Designing a minibinder for a Streptomyces WhiB family regulator

The target is a WhiB family transcriptional regulator from Streptomyces.

Target sequence: MTAVETLLRRYDDALEAVTDEDMVAWCATSDPAAFHPDHVSGLNVAPYGDERIALRVCAGCPLTGPCLIQEFREVQSADDIKGVRGGLRQSERRALYAALAERGQQ

Starting binder sequence: SRIIEEIFSLLSEENAKVFREVLEVAREVFPEKEFELMLIMVRGQAENLSPRQMLKFLEEMREFKKRELQ

Every structure here, and every gain, loss or lack of change in binding, is computed rather than measured.

What does L49->E do to the starting binder, whose loop residue L49 rests against the target's L63?

Result: The substitution is predicted to diminish binding, so the starting design remains the current lead. E49 packs against and hydrogen-bonds to target W26, but the binder shifts. Its S50 and R52 lose their polar links to target E21 and T19, which may outweigh the gain.

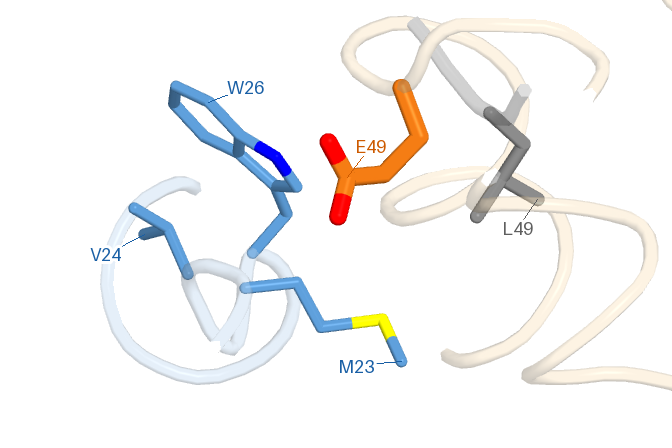
L49->E near target M23, V24 and W26, with the old binder laid onto the new pose, the old side chain gray, the new one orange and target residues blue. Throughout, dashed lines are the polar contacts of just the one model drawn; the text goes by what most predictions agree on, which may be fewer bonds.

How about K33->I + E34->I + F57->T? In helix 3, binder K33 and E34 form salt bridges with target D50 and R56, respectively, and both touch I53. In helix 4, F57 lies against target G60 and P62.

Result: By the model, this mutant is far less likely to bind. No reliable pose emerges. Removing the charge pairs and an aromatic ring together could explain that, but their effects cannot be separated.

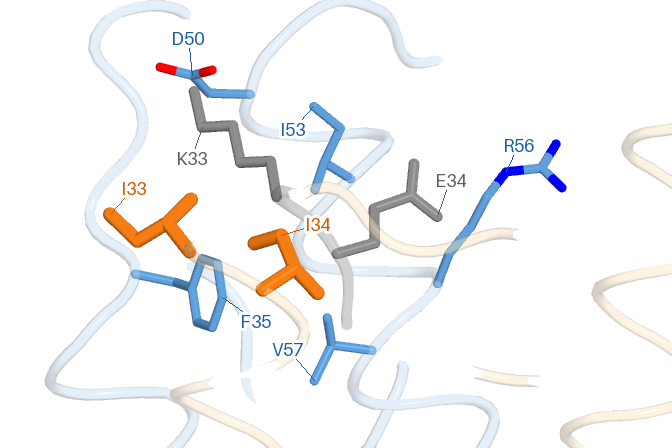
K33->I and E34->I with target F35, D50, I53, R56 and V57.

What follows from F30->Y + L49->E + E60->G? The binder's loop residues F30 and L49 touch target V57 and L63, respectively, while E60 in helix 4 meets target G60.

Result: The combination is predicted to boost binding greatly and becomes the current lead. The pose shifts: Y30 grazes target R56, V57 and G60, E49 settles against M23 and W26, and the new glycine skims P62. Binder Q45 gains a hydrogen bond to the backbone of target V24 and F57 reaches L63, while K33 loses its salt bridge. Since L49->E alone was unfavorable, the gain presumably depends on one or both of its companions.

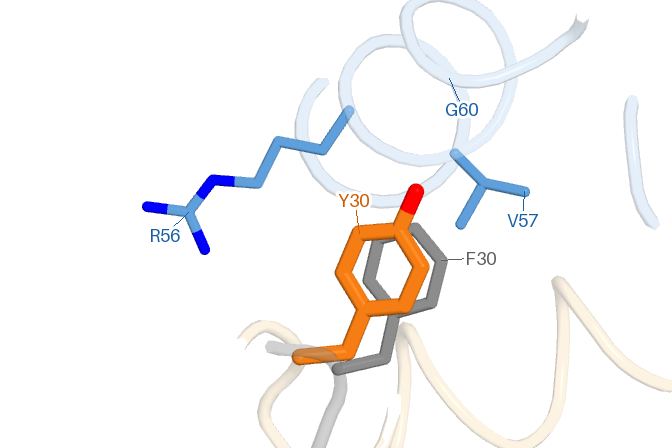
F30->Y with target R56, V57 and G60.

Does V25->L matter, given that binder V25 in helix 2 has no lasting contact with the target?

Result: This mutant is more likely to bind, by the model, and takes over as the current lead. L25 makes no lasting contact either, and binder M41 loses touch with target C27, so the contacts do not explain the gain. Leucine suits helices better than valine and may steady the binder's fold.

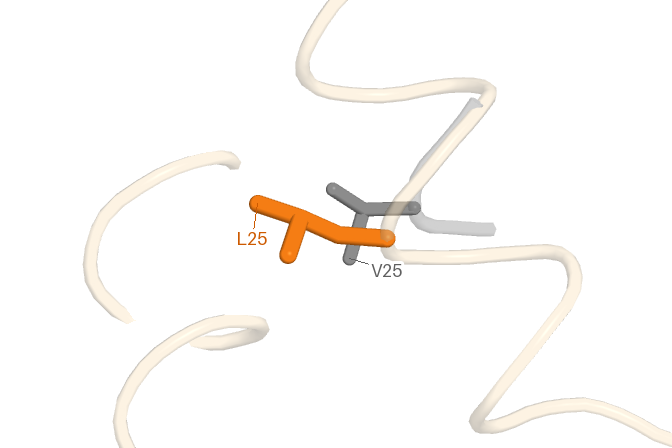
V25->L, with no target residue close enough to be drawn.

What happens with E34->V? Binder E34 lies across target I53, R56 and V57 and pairs with the charge of R56.

Result: Predicted binding falls sharply. V34 still touches I53 and R56, but the salt bridge and the V57 contact disappear. So does a hydrogen bond that the current lead makes from Y30 to the backbone of target R56. Valine probably lacks both the reach and the charge for this site.

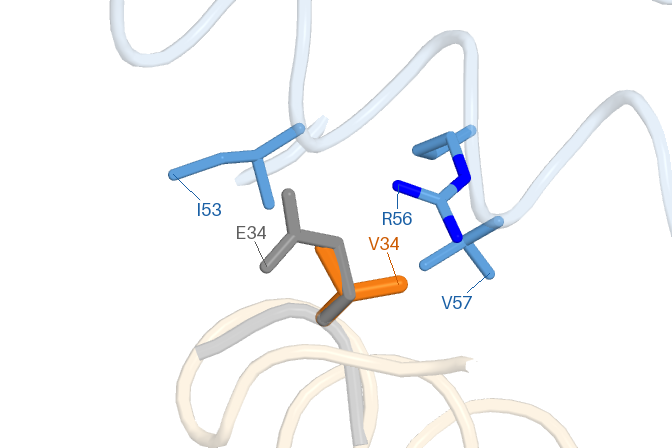
E34->V with target I53, R56 and V57.

What about G60->A, which adds a methyl group where the binder's glycine only brushes target P62?

Result: The model makes this mutant less likely to bind. A60 packs against P62, and binder M41 and N48 pick up target C27 and W26, but Y30 loses its hydrogen bond. Even a small side chain may hold helix 4 away from its preferred position.

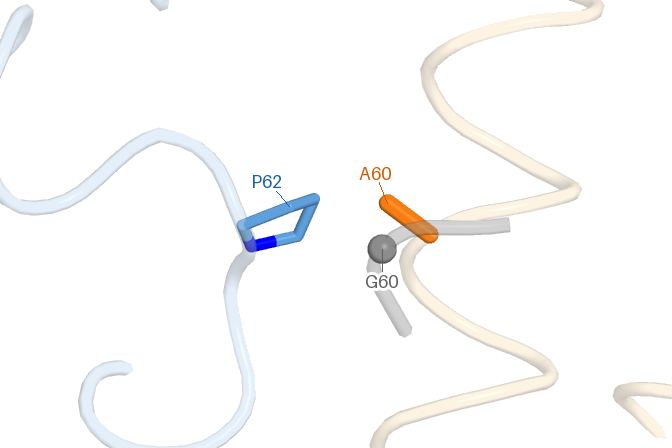
G60->A with target P62.

How does Q45->N + Q53->I + G60->Q fare? Binder Q45 hydrogen-bonds to the backbone of target V24 and W26. Q53 does the same at E21 and also touches M23, while binder G60 sits near P62.

Result: A large loss of binding is predicted. N45 and I53 of the binder make only glancing contacts, and Q60 presses on target P62. Asparagine may be too short for the backbone bonds and isoleucine's side chain cannot form them, though no single substitution can be blamed.

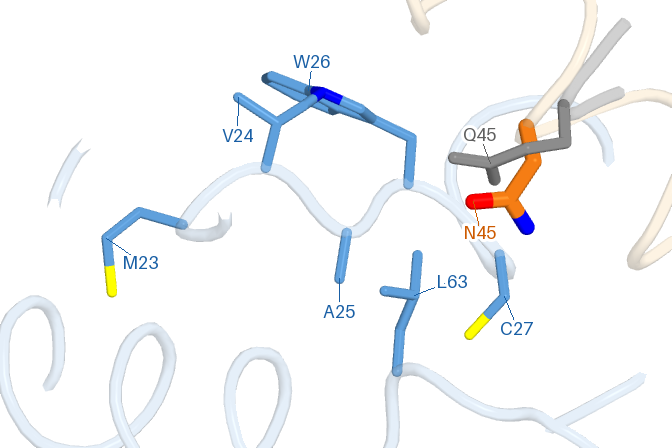
Q45->N with target M23, V24, A25, W26, C27 and L63.

What if E34->N puts a neutral polar group in place of the binder glutamate that meets target I53, R56 and V57?

Result: Binding becomes far less likely by the model, which finds no dependable pose. Taken with the valine mutant, this suggests that the position needs glutamate's length, its negative charge or both.

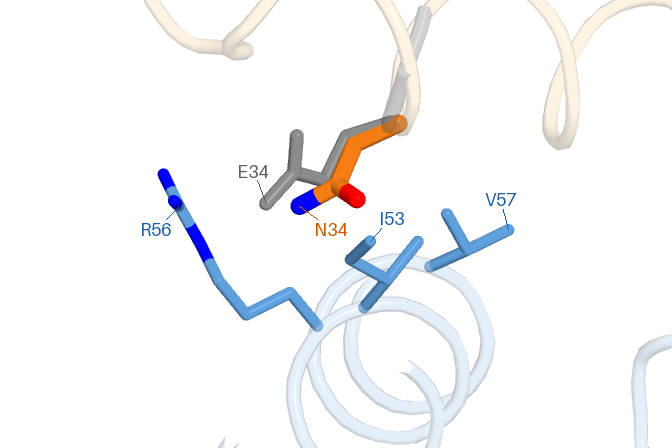
E34->N laid onto the earlier pose, with target I53, R56 and V57.

What is the effect of F57->M, where the binder's ring now nestles among target M23, P62 and L63?

Result: It is predicted to diminish binding. M57 keeps only the P62 contact. Methionine is hydrophobic too, but its slim, flexible chain probably cannot cover this patch as a broad ring does.

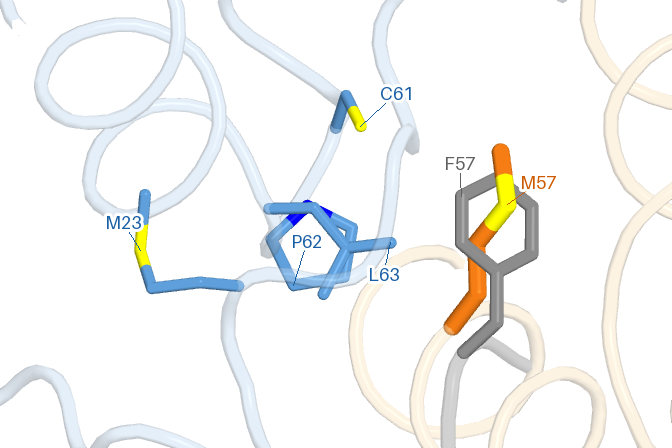
F57->M with target M23, C61, P62 and L63.

How about M41->L + Q45->I + F64->H? Binder M41 touches target V57 and C61, Q45 bonds to the backbone of V24 and W26, and F64 covers target A59 and G60.

Result: This mutant is much less likely to bind, by the model. L41 keeps C61 but loses V57, and I45 makes none of glutamine's hydrogen bonds. H64 gains one to the backbone of target A59, apparently too little to compensate. How the loss divides among the substitutions is unknown.

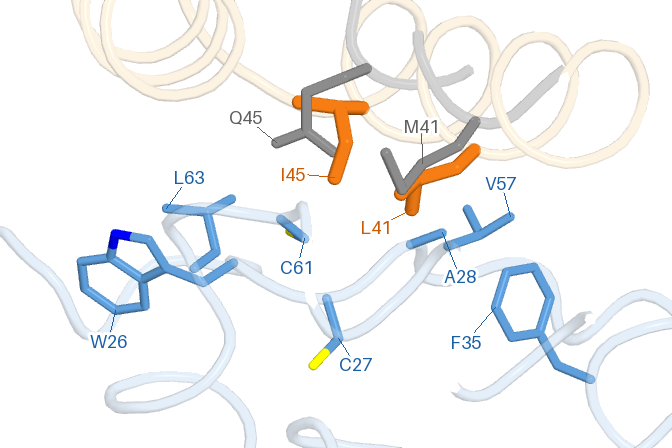
M41->L and Q45->I with target W26, C27, F35, V57, C61 and L63.

What does K65->R do near the end of helix 4, where the binder's lysine only grazes target G60?

Result: The swap is predicted to diminish binding greatly. R65 keeps the positive charge and the same faint touch, so the contacts offer no explanation.

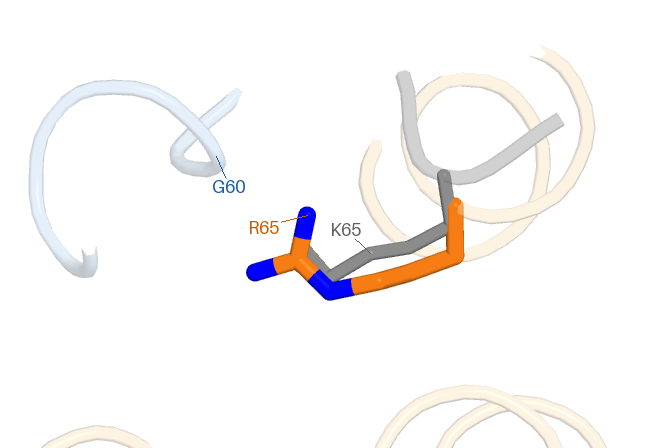
K65->R with target G60.

What comes of K33->R + L37->F + M61->F? Binder K33 leans on target I53, L37 sits among F35, I53, A54 and V57, and M61 touches P62.

Result: Predicted binding goes down. R33 forms a salt bridge with target D50, F37 reaches A34 and D50 but leaves F35, and F61 lies on target G60 and C61 instead of P62. Meanwhile, binder Y30 loses its hydrogen bond and F57 loses target M23. The added bulk may unsettle the fit elsewhere.

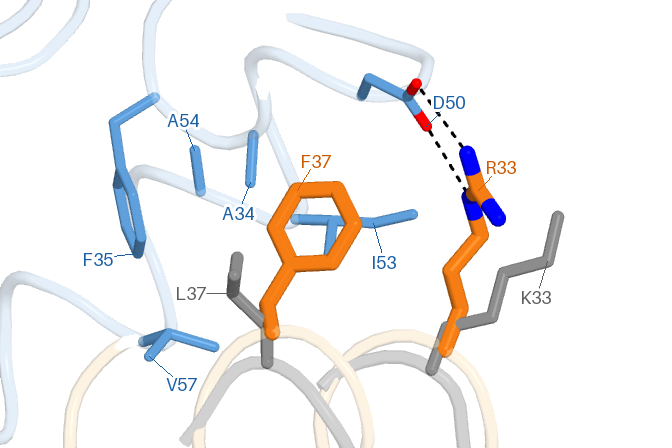
L37->F and K33->R with target A34, F35, D50, I53, A54 and V57.

And K33->L, given that the binder lysine's only steady partner is the hydrophobic target residue I53?

Result: By the model, the mutant is far less likely to bind, and it has no trustworthy pose. Lysine's charge may matter near target D50 even without a steady salt bridge. That would fit the earlier mutants, in which arginine here retained a pose and isoleucine did not, although both came with other substitutions.

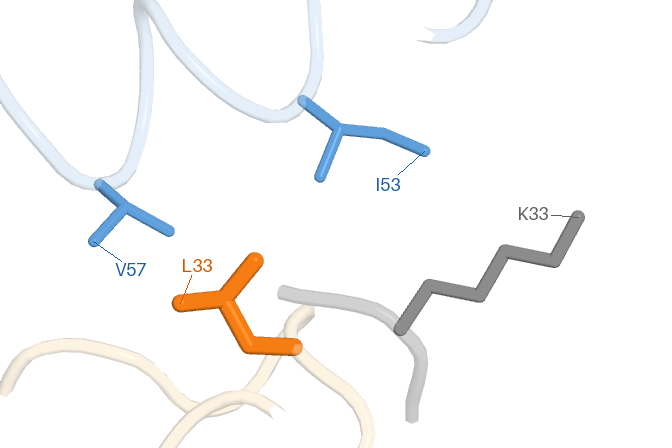
K33->L laid onto the earlier pose, with target I53 and V57.

What happens with G44->P, at a point in the binder's helix 3 that lightly touches target W26?

Result: The prediction is a steep drop in binding, with no convincing pose. Proline lacks the backbone NH that a helix relies on, so it probably distorts this central part of the binding face.

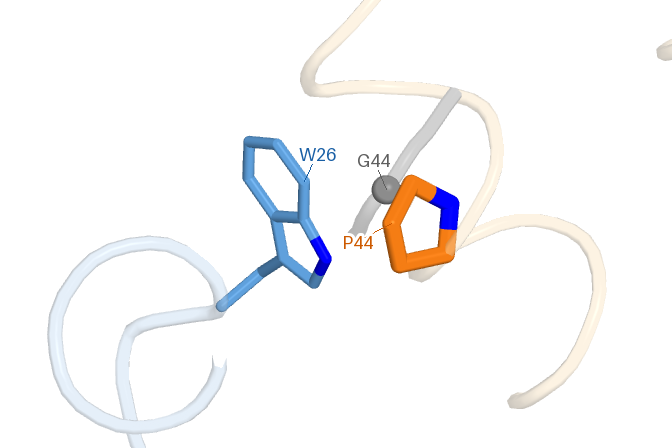
G44->P laid onto the earlier pose, with target W26.

How does K33->R + K56->H + G60->A compare? Binder K33 rests on target I53, while binder K56 and G60 just skim M23 and P62, respectively.

Result: Together they are predicted to diminish binding markedly. R33 again pairs with target D50, H56 stays marginal and A60 packs against P62, while Y30 loses its hydrogen bond. G60->A was unfavorable alone and may account for part of the loss.

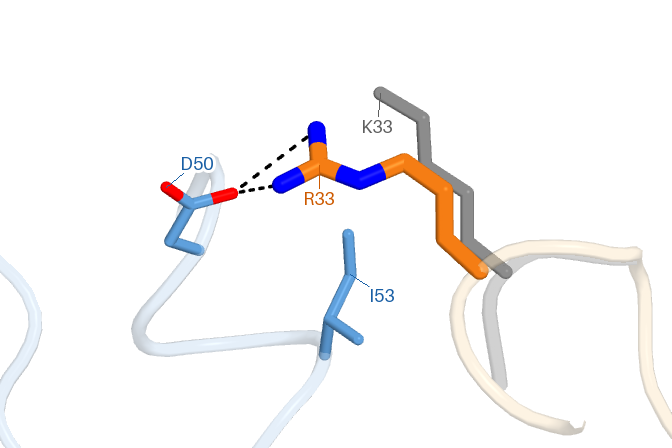
K33->R with target D50 and I53.

What about E49->V, in the binder loop where the glutamate lies against target M23?

Result: The model rates binding as far less likely. V49 touches target W26 instead, and the pose shifts. Binder K33 regains its salt bridge, but Q53 and F57 lose target M23, and F57 also loses L63. Glutamate seems to support this lead's particular pose, even though it did not help the starting design on its own.

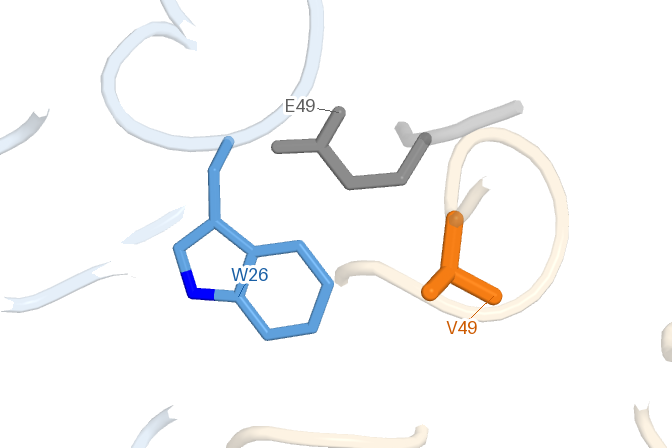
E49->V with target W26, the old binder laid onto the new pose.

The best design overall carries V25->L + F30->Y + L49->E + E60->G. It has a confidently modelled interface and is predicted to bind far better than the start.

Final binder sequence: SRIIEEIFSLLSEENAKVFREVLELAREVYPEKEFELMLIMVRGQAENESPRQMLKFLEGMREFKKRELQ

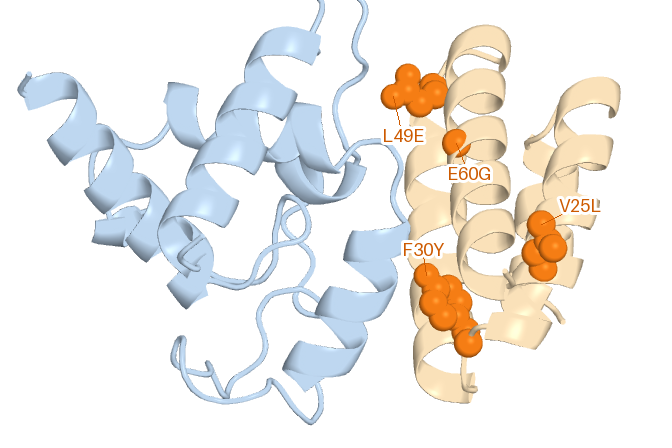
The final complex, with the target pale blue, the binder pale orange and side chains that differ from the start shown as orange spheres.

What does this target want from a binder? Along the target helix bearing I53, R56 and V57, the predictions favor glutamate at binder position 34 to pair with R56, and lysine beside it at 33. Binder L37 and M41 supply hydrophobic packing and Y30 bonds to the R56 backbone, though none of these was changed alone.

At the target's loops, the predictions favor a broad aromatic ring at binder position 57, spanning M23, P62 and L63, and glycine at 60. The best design also reaches the target backbone with glutamines at 45 and 53, and packs M61 and F64 against the stretch from target A59 to P62. Glutamate at 49 is favored only in the context of the other retained substitutions, and leucine at 25 helps without a steady contact.

The predictions argue against short, uncharged residues at binder position 34, leucine at 33, proline at 44, valine at 49, added bulk at 60 and, for unclear reasons, arginine at 65. Several mutants gain a contact yet are predicted to bind less well, so judge each new contact by what happens to the rest of the interface.